Client: The target is a GDSL-like lipase/acylhydrolase from Bacteroidota, possibly one domain of the protein.

Its sequence: MKHLGFFLLIILVSWQHGCNSETDQTDMQTMKYLALGDSYTIGERVSEQKRFPVQLVDTLRVYWLDVNDPEIIATTGWTTDELAAGIEEANITGPYDLVTLLIGVNNQYRGRSVENFREEYVELLEQAIAFAGGHPEKVVVISIPDWGVTPFAEGRDREQIAQEIDAYNAAKMEETMEKGVSFINVTPISRQAAEQPELIAEDGLHPSGAMYKLWVDLMFNEAKAAITFNP

The starting minibinder, 80 residues long: MSRFSDEEILALSDEDAIAIFREAGLGAQAGFRAFRRWAAERGLDEQDDPREMLIAVRQFADENPDVRERFDEVIERRLR

This is the structural model for those sequences.
């Protein structure tokens, strides 16, 4: 079917009014996605195919979006300051068409104050916006899941963990909304793992691939709007 | 050649269609770009419906035995 290629070229030319180098690049270029976080982003205990950034890109491709595999700056155990150091070490410059940020559980786990987290989180949020070419519309923040419902939290005060996670997320949401960035609240769905063991990985703590799929379902429309945002 | 008709694919939920695409390996970068190149050579336009995407993938699978094998395995599991 060799003659159909000519119609495709004609259609592309007829759809582009007013050549703009930035518009032309966006329309015809591969999209870049940066995922910033910790174990919930690197996918501790799940295969690479099951980590939420990879599942998100796989789903975006269903809608014909030509997105690179995600660039991931995340390590199990990272707090806000450790993620900031990891970003500096990676020496990336952007711009990215989508940036996700999920951080803070390890600040809570280590007993750091909400106010210290808020300060360091705001710095990371500003970096995420800068990597997104200065466009808050291209950034998606994910809430901290409640690890207190998992088997790993056995012997811990689950209600106190829930309250602390909620306090961290309240600060996170407030700062995120003030910057005009989308906030995806996965925390309620993370709590469903209390009654659905298939939502927890074999270590009894980290999300399974099935849980990450539920997070992707929640964020998909916002992530698609973000990566396709045309400034 | 696929054992599943257009009518069967079009009856899938959005969720099942998305899952079949991903589980058949076309979510991975190399597979997706091979499919996109194949589609462009045939003048196939982008689709905003996951089921229409799968119909195009099935046509691609007709020319690609590895994709065919995975596609048939996954969709059979979802249609049972």

Where do they meet?

Consultant: The site centres on a target helix carrying D58, R61, V62 and Y63, and the following loop from W64 to D69. Binder helices 2, 3 and 4 face it, while binder E15 and D48 form salt bridges with target K213 and K224, respectively. All structures and outcomes here are computed, with no experimental measurement behind them.

Client: True or false: the binder swap F32->H strengthens binding.

Consultant: False; predicted binding gets weaker. F32, in helix 3, lies against target R61, W64, L65 and D66. Histidine hydrogen-bonds to the R61 backbone but loses the other three residues. Its smaller, more polar ring probably covers this patch too poorly. The starting design remains the current lead.

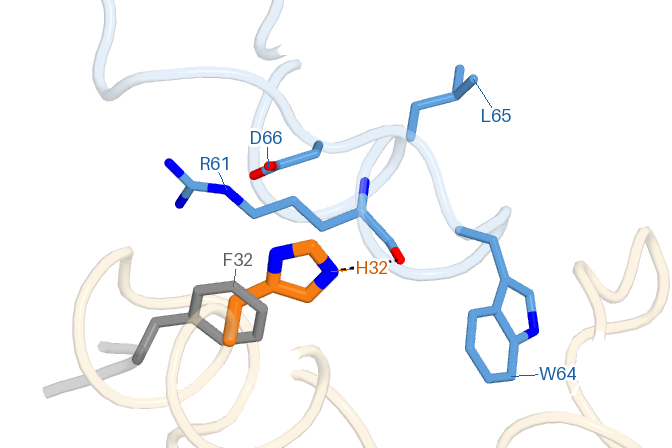
F32->H, with the old side chain gray, the new one orange, and target R61, W64, L65 and D66 blue. Dashes in these pictures mark polar contacts in a single prediction; a bond that most other predictions lack is treated as absent in the text.

Client: Is R33->Y/D45->N likely to hurt the interaction?

Consultant: Yes, it is predicted to hurt, so both swaps are dropped. In helix 3, tyrosine keeps R33's hydrogen bond to target N68 but loses the salt bridge to target D66. Binder loop position 45 only grazes target W64 either way. The binder also shifts, taking its F32 off W64. The lost charge pair is a plausible cause, though the swaps are not separated.

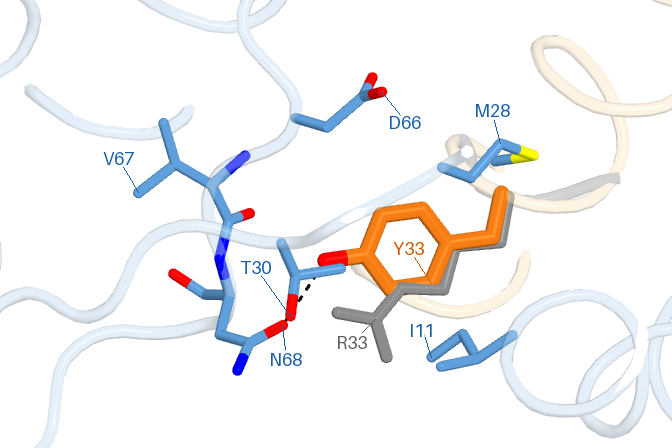
R33->Y near target D66, V67 and N68, with the old binder overlaid on the new pose.

Client: Would D45->F strengthen the binder's grip?

Consultant: Yes, it strengthens predicted binding, and this mutant becomes the current lead. Aspartate only brushes target W64, and phenylalanine finds no steady partner. As the pose moves, binder I18 gains contact with target Y63, while binder Q29 stops packing against target N68. These contacts do not clearly explain the gain.

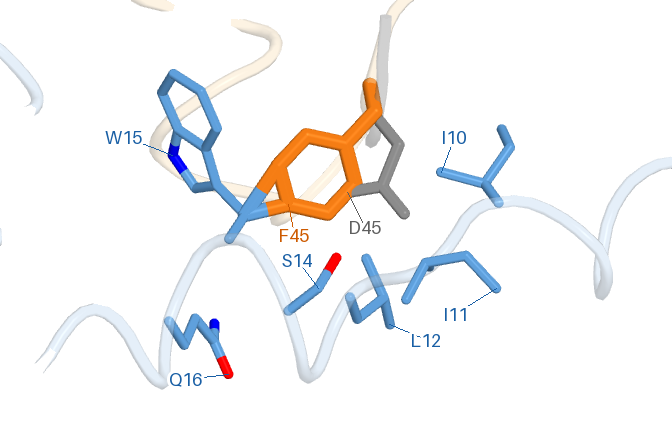
D45->F near target I11, L12 and W15, with the old binder overlaid on the new pose.

Client: Does Q47->S disrupt association with the target?

Consultant: No, modelled association is essentially unaffected. This loop glutamine has no lasting target contact in the current lead, and serine just skims target Y63 in a shifted pose. Little seems to be lost or gained, and Q47 stays.

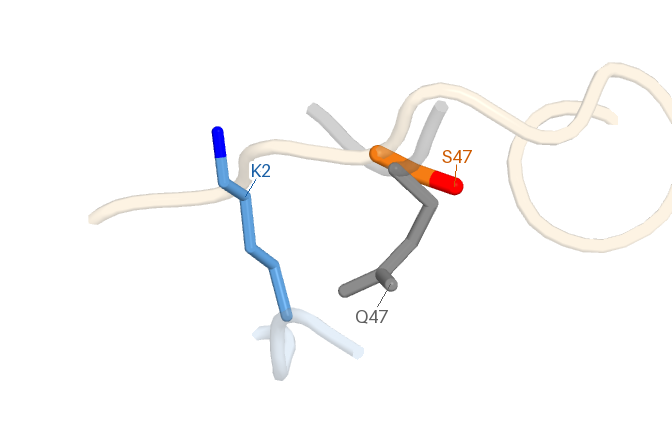
Q47->S with target K2, the old binder overlaid on the new pose.

Client: What happens to affinity with G27->A?

Consultant: Predicted affinity falls sharply, so glycine stays. Both residues hydrogen-bond through their backbone to target R61, and alanine adds contact with target D58. But the binder moves: despite new contacts, including a salt bridge from its R22 to target D58, its I18, R22 and E46 lose target Y63, T59 and W64, respectively. The loop before helix 3 may need glycine's small size or backbone freedom.

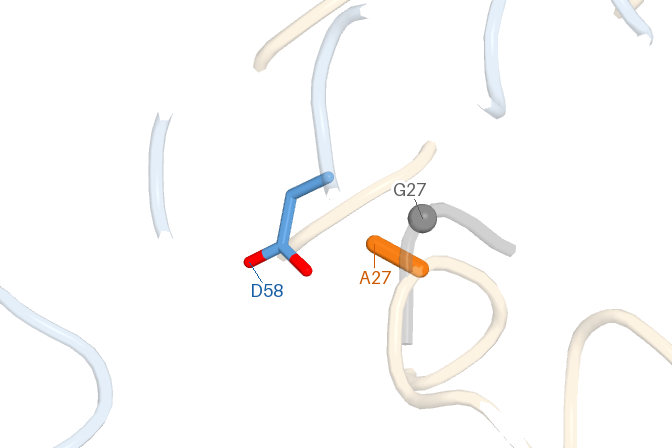
G27->A beside target D58.

Client: Does R22->I give the target a stronger partner than the current lead?

Consultant: Yes, a stronger one by prediction, and the swap is carried forward. Arginine, in helix 2, rests against target D58 and hydrogen-bonds to target T59. Isoleucine gives up that bond but touches both D58 and target V62 in an adjusted pose. A compact, branched hydrocarbon probably suits the neighbouring valine better than a long charged chain.

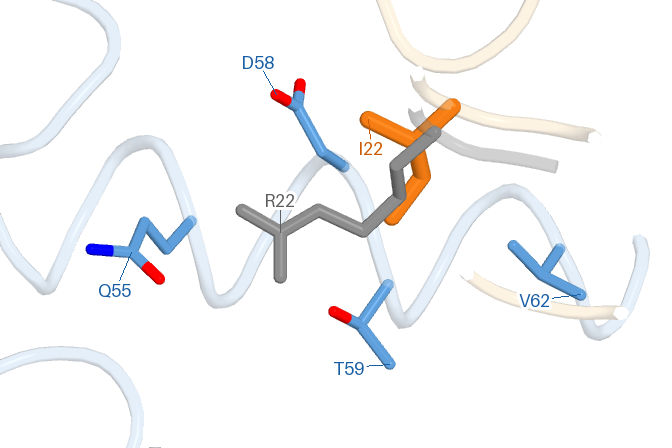
R22->I among target Q55, D58, T59 and V62.

Client: True or false: R36->V strengthens binding.

Consultant: False; computed binding gets far weaker, and R36 is retained. From helix 3, arginine reaches target M28 and W64. The mutant cannot be placed reliably on the target, so its contacts are unknown. Valine may be too short to cover those residues, and its branching is also less favorable in a helix.

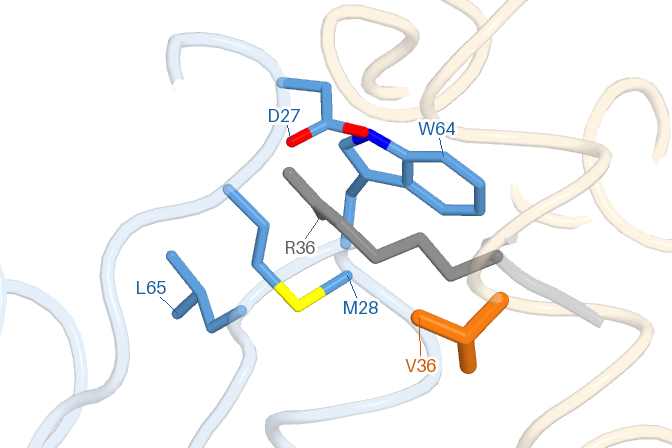
R36->V overlaid on the earlier design's pose, near target D27, M28, W64 and L65.

Client: Is R33->Q likely to hurt the interaction?

Consultant: Yes, the prediction is that it does, so R33 stays. Arginine's salt bridge to target D66 and hydrogen bond to target N68 give way to a neutral hydrogen bond with D66. Binder Q29 picks up N68 as the pose shifts, apparently without compensating. Together with the tyrosine mutant, this suggests that positive charge matters here.

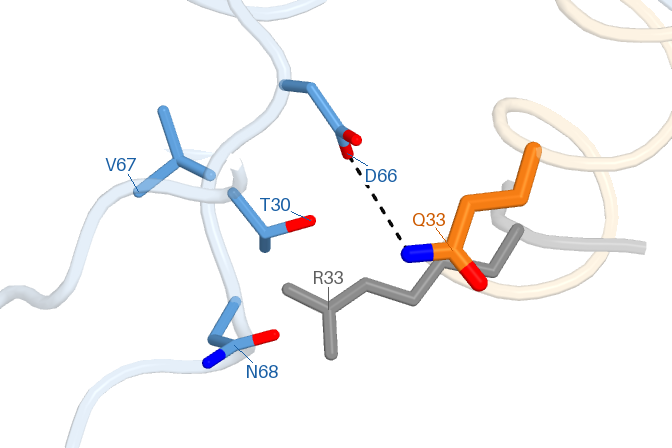
R33->Q near target T30, D66, V67 and N68.

Client: Would F32->W/M53->A tighten the grip?

Consultant: No, predicted binding stays roughly where it is, and the current lead is unchanged. Tryptophan covers the same target residues as phenylalanine and adds a hydrogen bond to the target R61 backbone. In helix 4, methionine's packing against target W64 dwindles to alanine's faint contact with W64 and V62. With the pose shifted, binder Q29 bonds to R61, while binder R36 stops packing against W64. A larger aromatic seems tolerated, though the swaps could offset each other.

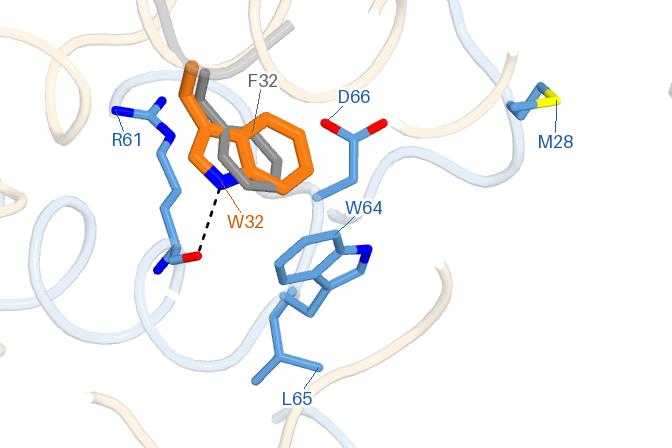
F32->W among target M28, R61, W64, L65 and D66.

Client: Does E52->I disrupt association?

Consultant: No, association is expected to be about the same. The pose moves, but neither side chain at this helix 4 position steadily touches the target, so the added hydrophobic surface presumably has nothing to cover. E52 stays.

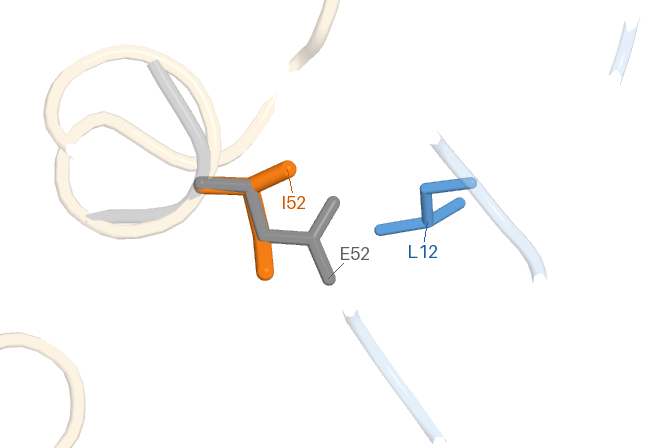
E52->I with target L12, the old binder overlaid on the new pose.

Client: What happens to affinity when F32->E is introduced?

Consultant: Computed affinity falls a long way, and F32 is kept. No trustworthy pose emerges for the mutant. Glutamate removes the ring that spans target R61, W64, L65 and D66, and would bring negative charge close to D66; both probably count against it.

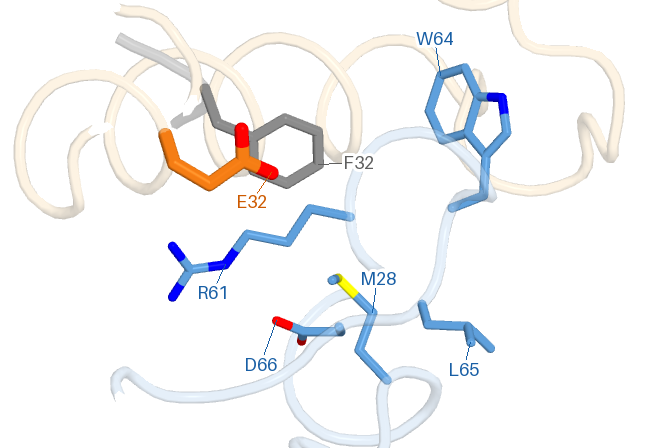
F32->E with target M28, R61, W64, L65 and D66.

Client: Does E46->P make a stronger partner than the current lead?

Consultant: Yes, a stronger predicted partner, so P46 joins I22 and F45. The loop glutamate touches target F6 and W64, whereas proline keeps only W64 in a shifted pose. Proline may stiffen the loop while offering a nonpolar ring to the tryptophan.

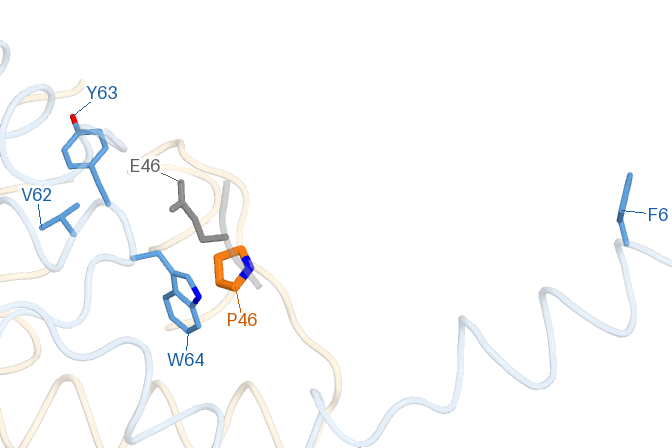
E46->P near target F6, V62, Y63 and W64.

Client: True or false: D14->E/G27->A strengthens binding.

Consultant: False; modelled binding weakens, and neither swap is kept. In helix 2, D14 has no steady partner, while the longer glutamate hydrogen-bonds to target Y63. Alanine again keeps the backbone bond to target R61 and meets target D58, and the binder moves. Its earlier result alone makes alanine the likelier cause; the effect of E14 by itself is unknown.

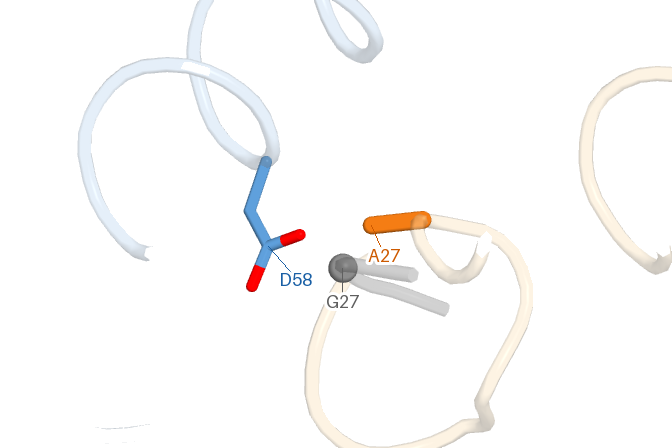
G27->A, from the paired swaps, beside target D58.

Client: Is I22->H likely to hurt the interaction?

Consultant: Yes, it hurts predicted binding, so I22 stays. Histidine keeps contact with target D58, bonds to its backbone and touches target T59, but loses target V62. Both arginine and histidine offer a hydrogen bond here and trail isoleucine, suggesting that nonpolar contact with V62 is worth more.

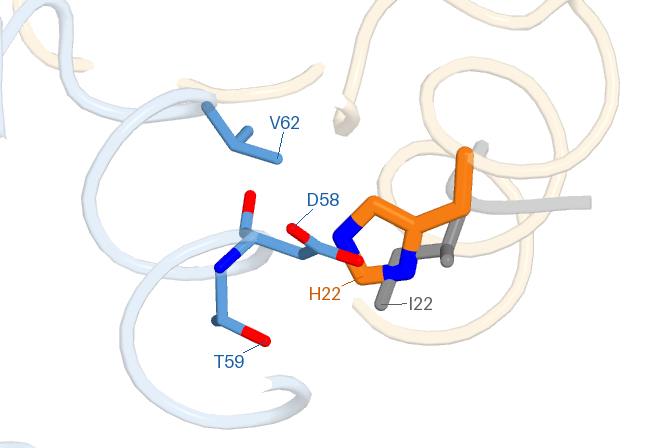
I22->H near target D58, T59 and V62.

Client: Would F32->Y strengthen the grip?

Consultant: No, computed binding stays about level, and F32 remains. Tyrosine preserves the ring's contacts and adds hydrogen bonds to the backbones of target R61 and L65. In the shifted pose, binder Q29 also bonds to R61, but binder I22 and A39 lose target V62 and W64, respectively. The polar gains may merely balance the lost packing.

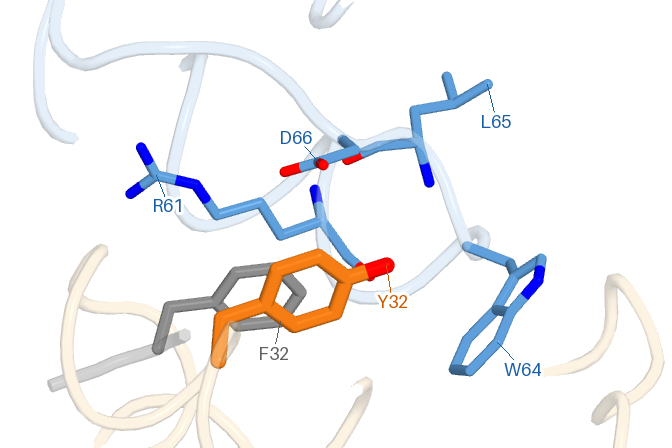
F32->Y among target R61, W64, L65 and D66.

Client: What happens to affinity with F45->Q/M53->A?

Consultant: Predicted affinity rises, and this mutant becomes the current lead. Glutamine lightly touches target W64, where phenylalanine has no steady contact. Alanine keeps position 53 against W64, and binder Q47 and A56 now meet that ring too. The smaller side chain may let the binder close around W64. Still, M53->A brings no net gain alongside F32->W, and neither of the present swaps can take the credit alone.

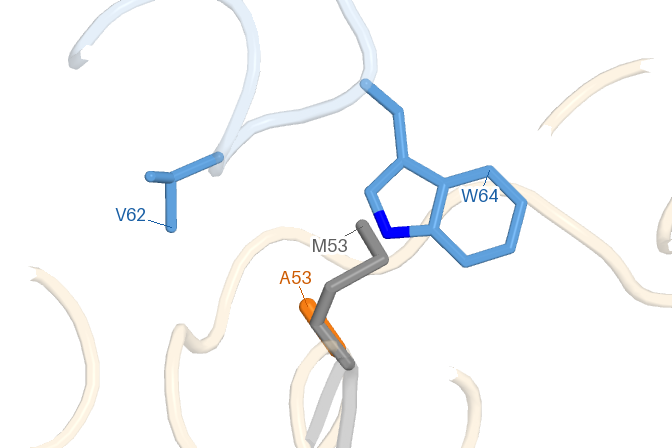
M53->A beside target V62 and W64.

Client: Which design comes out best overall?

Consultant: That one, which carries R22->I/D45->Q/E46->P/M53->A relative to the start. It is predicted to bind far better than the starting design, with a confidently modelled interface.

Its sequence: MSRFSDEEILALSDEDAIAIFIEAGLGAQAGFRAFRRWAAERGLQPQDDPREALIAVRQFADENPDVRERFDEVIERRLR

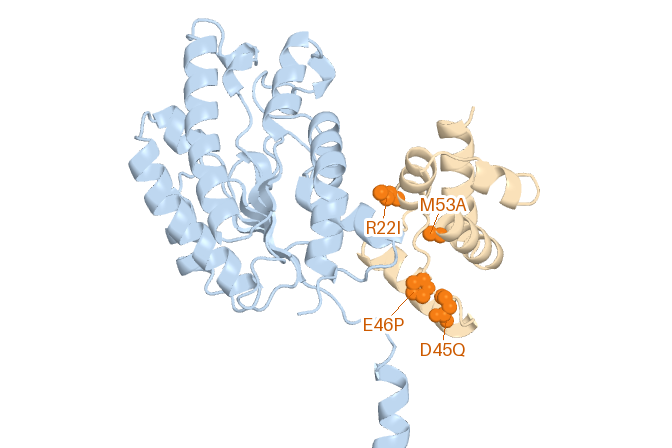
The whole final complex, with the target pale blue, the binder pale orange and the side chains that differ from the start as orange spheres.

Client: What does this target want from a binder?

Consultant: The predictions favor close, largely nonpolar packing around target V62 and W64. Binder I18, F21, I22 and P50 cover V62, with isoleucine preferred at 22 over the polar alternatives tried. Binder F32, F35, R36, A39, P46, Q47, A53 and A56 surround W64. Here the favored choices are a large aromatic at 32, arginine's long reach at 36, proline at 46, and alanine at 53 when paired with glutamine at 45.

Around that core, they favor binder G27 against target R61 and a positive binder R33 facing target D66 and N68. The salt bridges to target K213 and K224 are present in both the starting and final designs, though no swap tests them.

They argue against histidine or glutamate at binder position 32, valine at 36, a neutral residue at 33, and even a methyl group at 27. An added hydrogen bond appears to bring no benefit when it costs packing against target V62 or W64.